Substitutions in a minibinder against an HTH hxlR-type domain-containing protein

Our target is an HTH hxlR-type domain-containing protein from Bacillota.

Target sequence: MKRRELSTIPCPIEYTIELLSGKWKMHVIWQVAKQGVIRFNELRRQLNGISNVMLAQTLQELEEAGVINRKQYNEVPPRVEYSLTDLGKGLLPVFHALEIWGKQCGWTYPERFPQSE

Starting binder sequence: SELSEEERKEYRDDFIFEILFEYLRKGPGEEPREAAMEYVREIMGQLGVEVDEEEVEDMMDDIAEELEELQ

Here is the predicted structure of the unmutated complex.
Amino acid sequence: MKRRELSTIPCPIEYTIELLSGKWKMHVIWQVAKQGVIRFNELRRQLNGISNVMLAQTLQELEEAGVINRKQYNEVPPRVEYSLTDLGKGLLPVFHALEIWGKQCGWTYPERFPQSE
Amino acid sequence: SELSEEERKEYRDDFIFEILFEYLRKGPGEEPREAAMEYVREIMGQLGVEVDEEEVEDMMDDIAEELEELQ
Repeated sequence: MKRRELSTIPCPIEYTIELLSGKWKMHVIWQVAKQGVIRFNELRRQLNGISNVMLAQTLQELEEAGVINRKQYNEVPPRVEYSLTDLGKGLLPVFHALEIWGKQCGWTYPERFPQSE
Repeated sequence: SELSEEERKEYRDDFIFEILFEYLRKGPGEEPREAAMEYVREIMGQLGVEVDEEEVEDMMDDIAEELEELQ
């Protein structure tokens, strides 16, 4: 999905659905949110099954959308960290609403969502 | 700061990978692999970090293969 295509979507909910679409975007955002600040390889390790290329592509799209910030420190070797922007943090209430809905699925389908403390 | 030798290599490789990905994902440009290697030499030289160019070429091969599979 190219950024120009997103900018042509007139409806905010449709824009958001398109922005967050794909297998990994919401997973990446959530992991970055949980860690606060995280490096590329640690993020990859937290996201079981994602390839390096897919992670890099996803991060770049999220950075271009203003959701994730990339910060480089001039150290030896260079250190690169990812975190949510203020815009990205605005998605936290959305993730919490998804969590609430997911728990309701556990009430409906308890065998699928065994919950430990 | 207090990184092991293996951690230092991992962080360096991550940084190089992101550079290579940026150059290779942009599609058919004029000599994207040469441009990527040239930039890696420049930036890592400015930072005083040694780079194994054979490893960089291997990384680019891997990236190119995966980008083709995603097509």

Every structure and binding outcome here is a computational prediction, and none comes from an experiment.

We begin in the binder's first helix with Y11→S, whose predicted effect on binding is negative. The tyrosine rests against target R39, while serine hydrogen-bonds to that arginine and to the backbone of target P78. Those bonds apparently cannot replace the broad surface of a ring, so the starting binder remains our parent sequence, the one we build on.

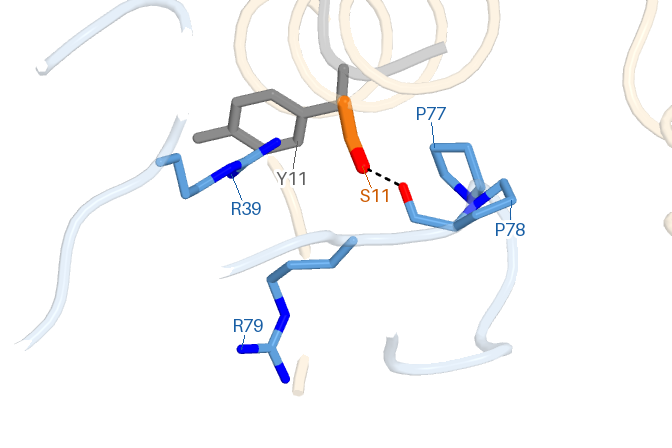
Y11→S beside target R39, P77, P78 and R79, with the old side chain gray, the new one orange and target residues blue. Dashes in these pictures mark polar contacts in a single prediction; the text goes by what most predictions agree on, which may be fewer bonds.

Binding after D14→E is predicted to improve. Aspartate touches only target F40. Glutamate, one carbon longer, lies along target R39, F40 and N41, forming a salt bridge with R39 and hydrogen bonds to the backbone of the other two. The extra reach probably brings the charge to its partners, and E14 joins the parent sequence.

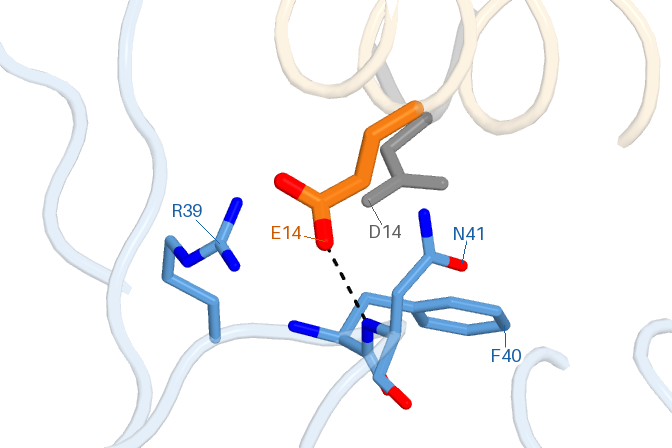
D14→E with target R39, F40 and N41.

E66→L, in the third helix, raises a flag for a large predicted loss of affinity. The glutamate hydrogen-bonds to target S51 and leans on V53. With leucine, the binder cannot be placed reliably on the target. Losing the polar bond may matter, but we have no trustworthy new contacts to examine.

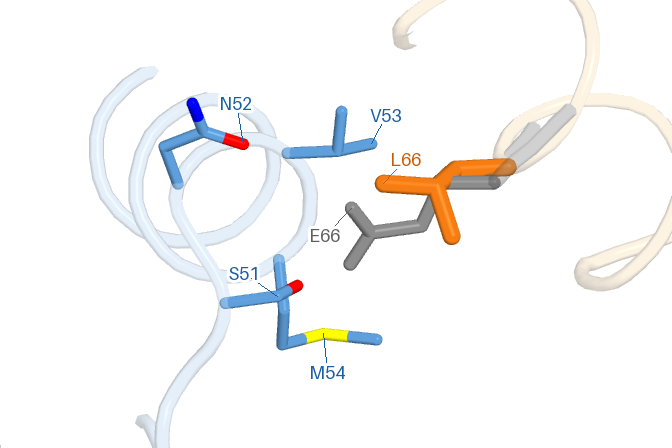
E66→L with target S51, N52, V53 and M54.

Judged against the parent sequence, the computed effect of I63→K + L67→I is a large reduction in binding. Both original side chains touch target V53. I67 still does, but K63 only grazes target N52, and contacts shift elsewhere, with binder L70 moving from target M54 to V53. A charge beside this hydrophobic patch may be costly, though we cannot separate the two substitutions.

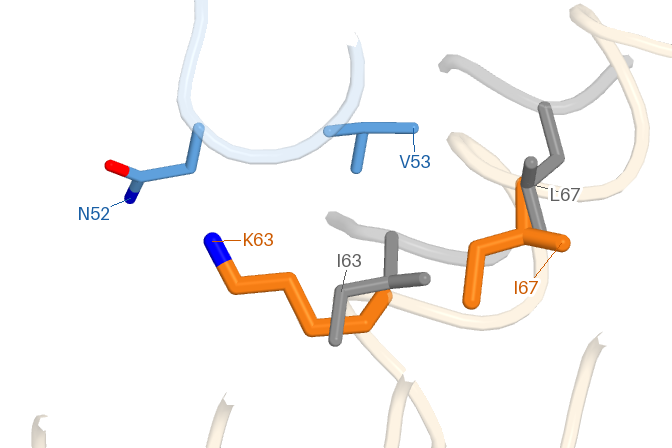
I63→K + L67→I with target N52 and V53.

Comparing L3→E with the parent sequence, the predicted advantage in binding goes to the parent. This leucine, in the binder's opening loop, just brushes target P77, and glutamate is equally marginal against V76. Such faint contacts do not explain the loss.

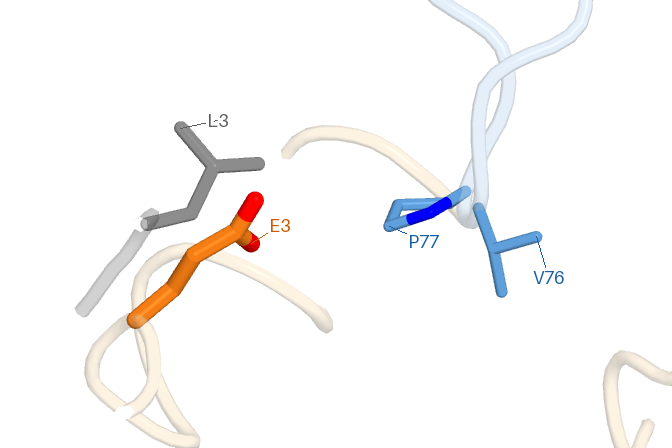
L3→E near target V76 and P77.

The next change is E18→D, and the modelled hold on the target is neither tighter nor looser. The shorter acid keeps the salt bridge from the first helix to target R70 but gives up a hydrogen bond to Y82. That bond seems dispensable here. The parent sequence keeps E18.

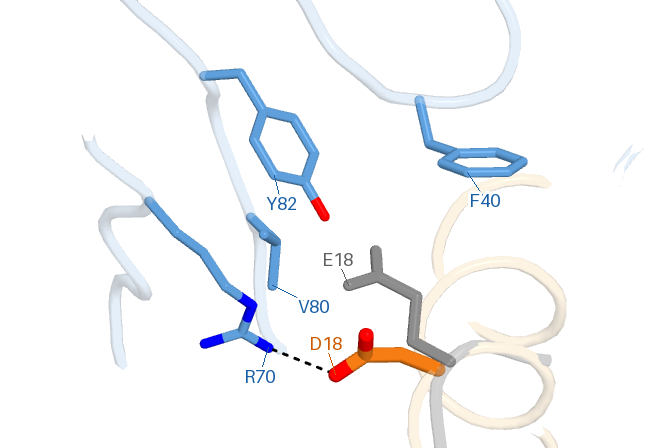
E18→D among target F40, R70, V80 and Y82.

The predicted effect of Y11→D + F15→H on binding is negative. D11 replaces the ring's contact with target R39 by a salt bridge. H15 keeps target P78 but no longer reaches Q72 or V80, and binder E14 loses its bond to the backbone of target N41. Reduced nonpolar contact is a plausible cause, at either position or both.

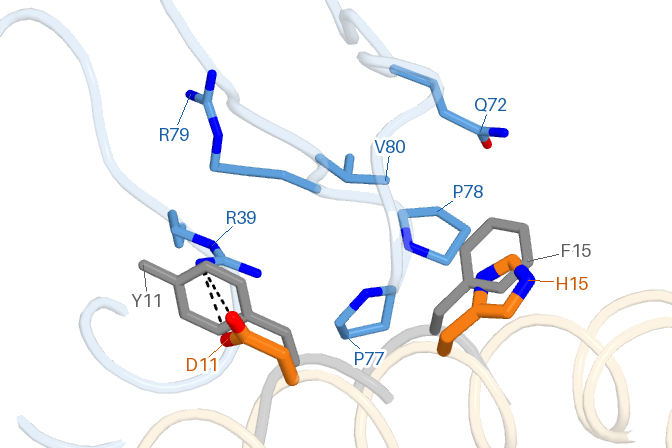
Y11→D + F15→H with target R39, Q72, P77, P78 and V80.

After E14→L, binding is expected to be reduced. Leucine still touches target F40, but it cannot make the salt bridge to R39 or the hydrogen bonds to the target backbone. Neighboring binder residues F15 and F17 lose contacts too. This site seems to call for a carboxylate, beyond simple bulk.

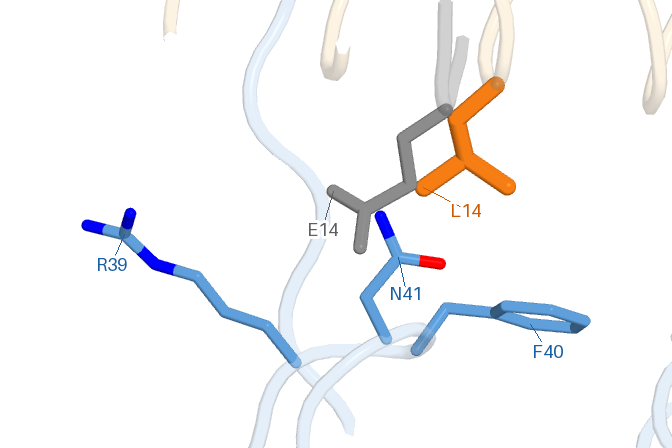
E14→L beside target R39, F40 and N41.

E18→W against the parent sequence is roughly a tie in predicted binding. Tryptophan gives up the salt bridge to target R70, spreads across F40, A56, L59, R70 and Y82, and still hydrogen-bonds to Y82. The added surface may simply offset the lost charge pair, and the substitution is not carried forward.

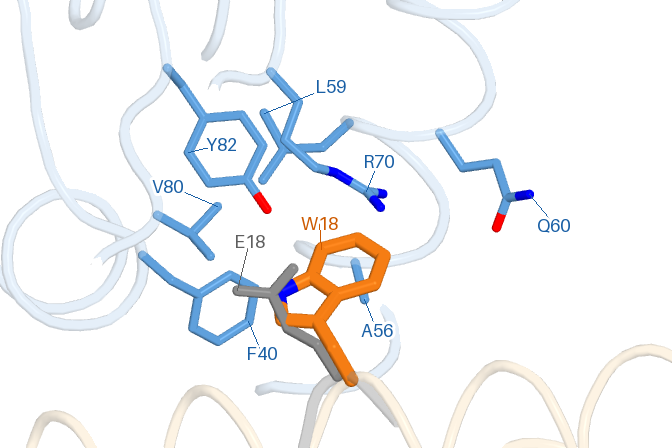
E18→W among target F40, A56, L59, R70 and Y82.

Now we take E10→D + R25→K, both in the first helix, and the modelled hold is tighter. D10 keeps the salt bridge to target R45, adds another to R39, and settles against N41 with hydrogen bonds. K25 hydrogen-bonds to target Q60 as arginine did, with less packing. Elsewhere, binder F21 gains target Q60, while binder F15 loses target V80 and binder E18 its bond to target Y82. The richer network around D10 is a tempting explanation, but neither substitution is tested alone. Both enter the parent sequence.

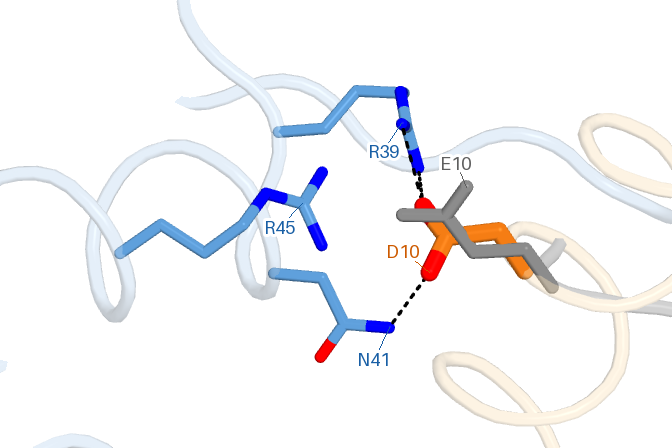
E10→D with target R39, N41 and R45.

The computed effect of F17→Y on binding is strongly negative. From the middle of the first helix, phenylalanine nestles among target F40, N52, V53 and A56. Tyrosine gains a hydrogen bond to the V53 backbone but loses the packing against V53 and A56. This suggests a snug site with little room for a hydroxyl.

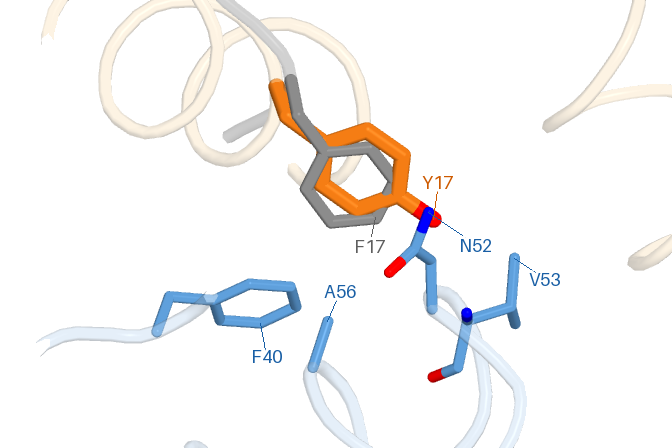
F17→Y among target F40, N52, V53 and A56.

Binding after F21→R, a helical turn further along, is predicted to fall sharply. The ring covers target V53, A56, Q57 and Q60. Arginine hydrogen-bonds to both glutamines but leaves V53, and binder E22 loses its bond to target Q60. Again, new polar bonds seem a poor exchange for a well-seated ring.

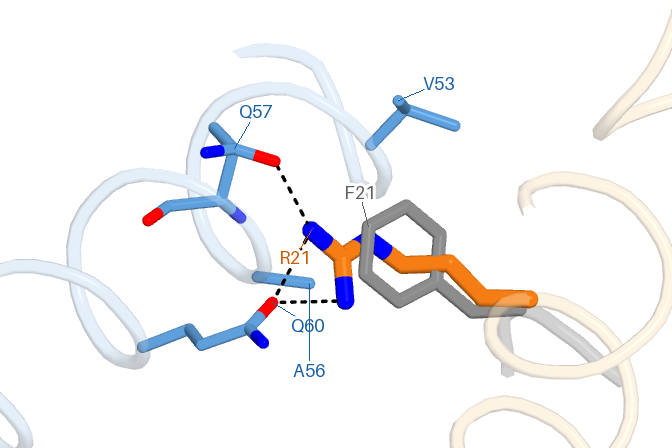
F21→R with target V53, A56, Q57 and Q60.

E22→N is flagged as a predicted gain in affinity. Both side chains hydrogen-bond to target Q60, so the contacts do not explain the difference. Perhaps a neutral amide costs less than a charged acid to withdraw from water. N22 goes into the parent sequence.

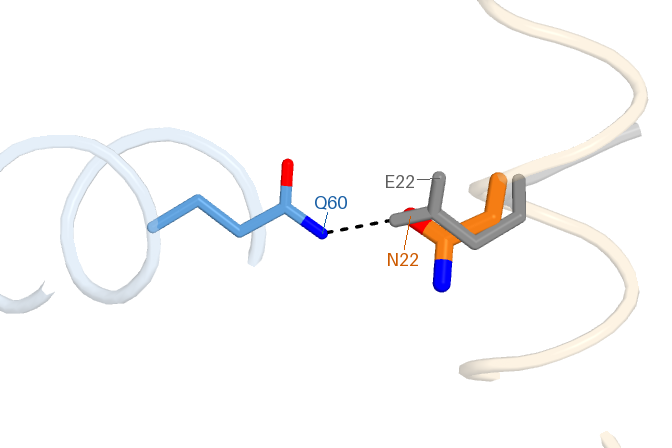
E22→N beside target Q60.

Relative to this parent sequence, E18→D + Q46→E brings a reduction in computed binding. Binder position 18 keeps its salt bridge to target R70, and position 46, in the second helix, has no lasting contact with the target before or after. E18→D was neutral in an earlier parent, but the background has changed, so the cause stays open.

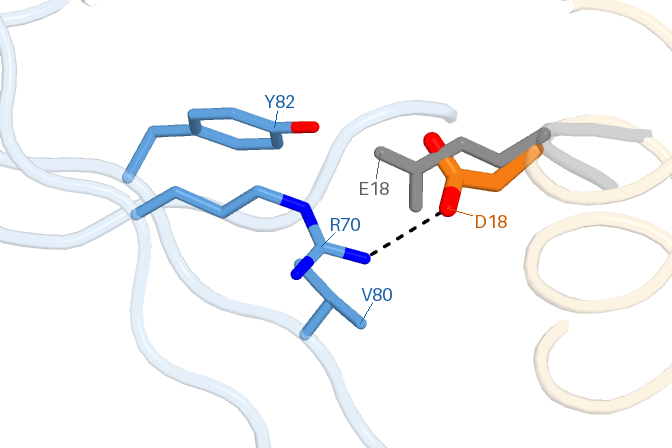
E18→D with target R70, V80 and Y82.

Set E14→D against the parent sequence, and the parent has a large advantage in predicted binding. Aspartate still touches target F40 and N41 and bonds to the N41 backbone, but it loses R39 altogether. Binder D10 also loses its packing against target N41. This reversal supports the idea that length matters at position 14.

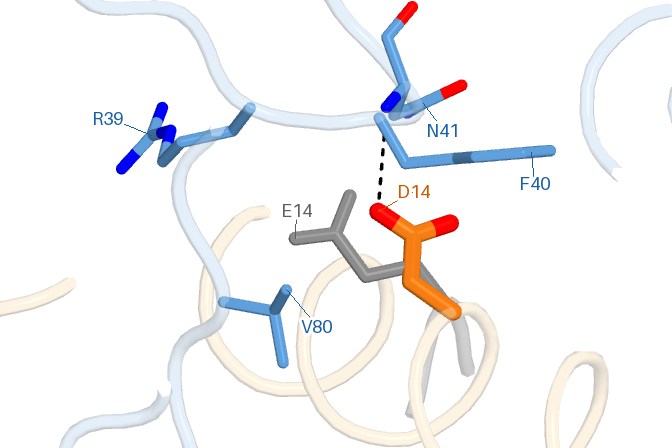
E14→D with target R39, F40 and N41.

With Y11→D + F15→T, the modelled hold is looser. D11 forms a salt bridge to target R39 but gives up the tyrosine's contacts with P77 and R79. T15 touches target P77 in place of Q72, P78 and V80, while binder R8 and R12 both let go of that proline. Lost aromatic surface is a likely cause, though we cannot apportion it between the rings.

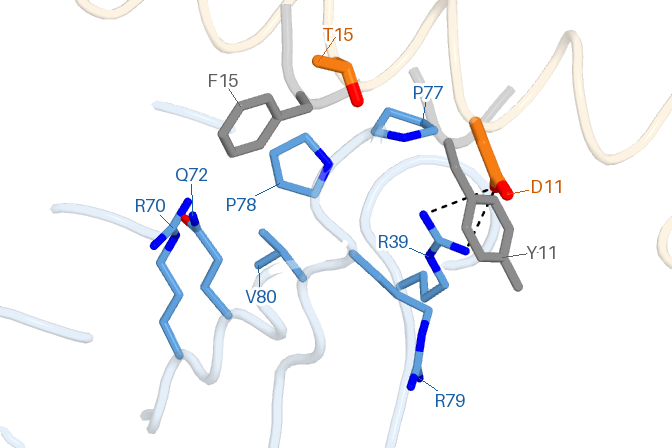
Y11→D + F15→T with target R39, Q72, P77, P78, R79 and V80.

The predicted effect of Y39→E on binding is neutral. This is the binder's position 39, in its second helix, and neither side chain engages the target consistently, which fits the outcome. The parent sequence stays as it is.

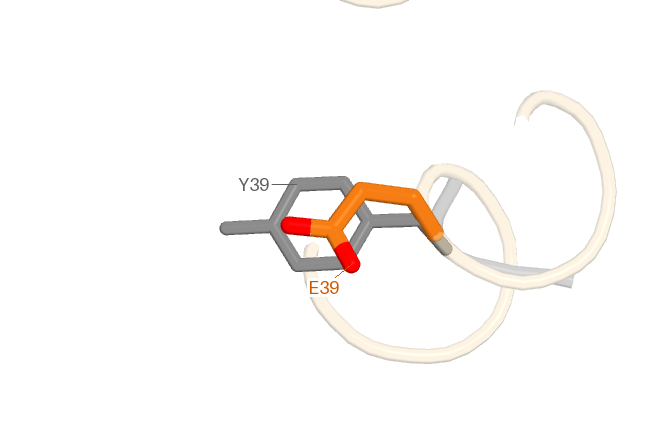
Y39→E, with no target residue near enough to be drawn.

Binding after E18→D + E50→P is expected to be reduced. The salt bridge from position 18 to target R70 survives, and binder loop position 50 makes no persistent contact either way, so the contacts offer no explanation. Proline may constrain the loop, or the shorter acid may suit this parent less well.

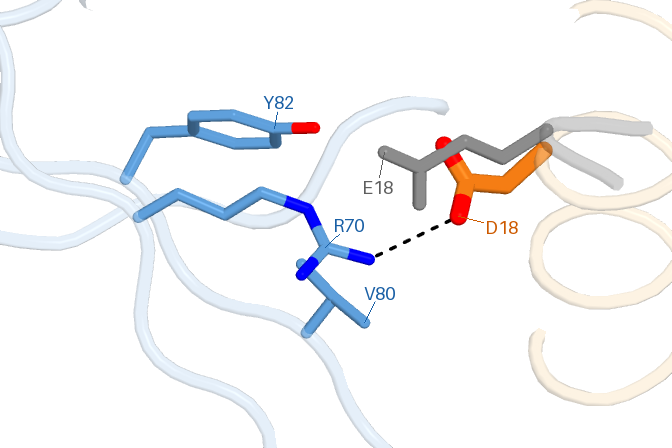
E18→D beside target R70, V80 and Y82.

The best design of the series therefore carries E10→D + D14→E + E22→N + R25→K. It is predicted to bind far better than the start, with a confidently modelled interface.

Its sequence: SELSEEERKDYRDEFIFEILFNYLKKGPGEEPREAAMEYVREIMGQLGVEVDEEEVEDMMDDIAEELEELQ

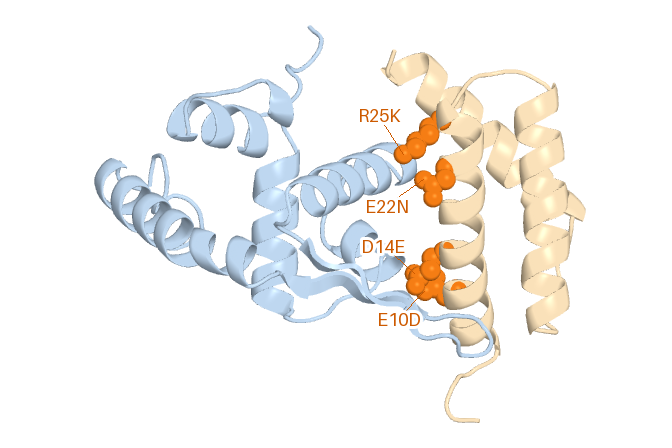
The whole final complex, with the target pale blue, the binder pale orange and side chains that differ from the start as orange spheres.

So what does this target want? The predictions favor a first helix that combines well-placed acids with aromatic rings. Glutamate at binder position 14 reaches target R39 and the nearby backbone. Aspartate at 10, favored together with lysine at 25, engages target R39, N41 and R45. Tyrosine at 11 and phenylalanine at 15 cover target R39 and the stretch from P77 to V80, while phenylalanines at 17 and 21 fit around target V53 and A56. Facing target Q60, asparagine at 22 is preferred to glutamate. Position 18 is more permissive, accepting glutamate or tryptophan, with aspartate less certain.

In the binder's third helix, the predictions favor keeping I63, E66 and L67 around target V53. They argue against shortening the acid at 14, putting leucine in place of the acid at 14 or 66, and trading the close fit of the interface rings for extra hydrogen bonds or salt bridges.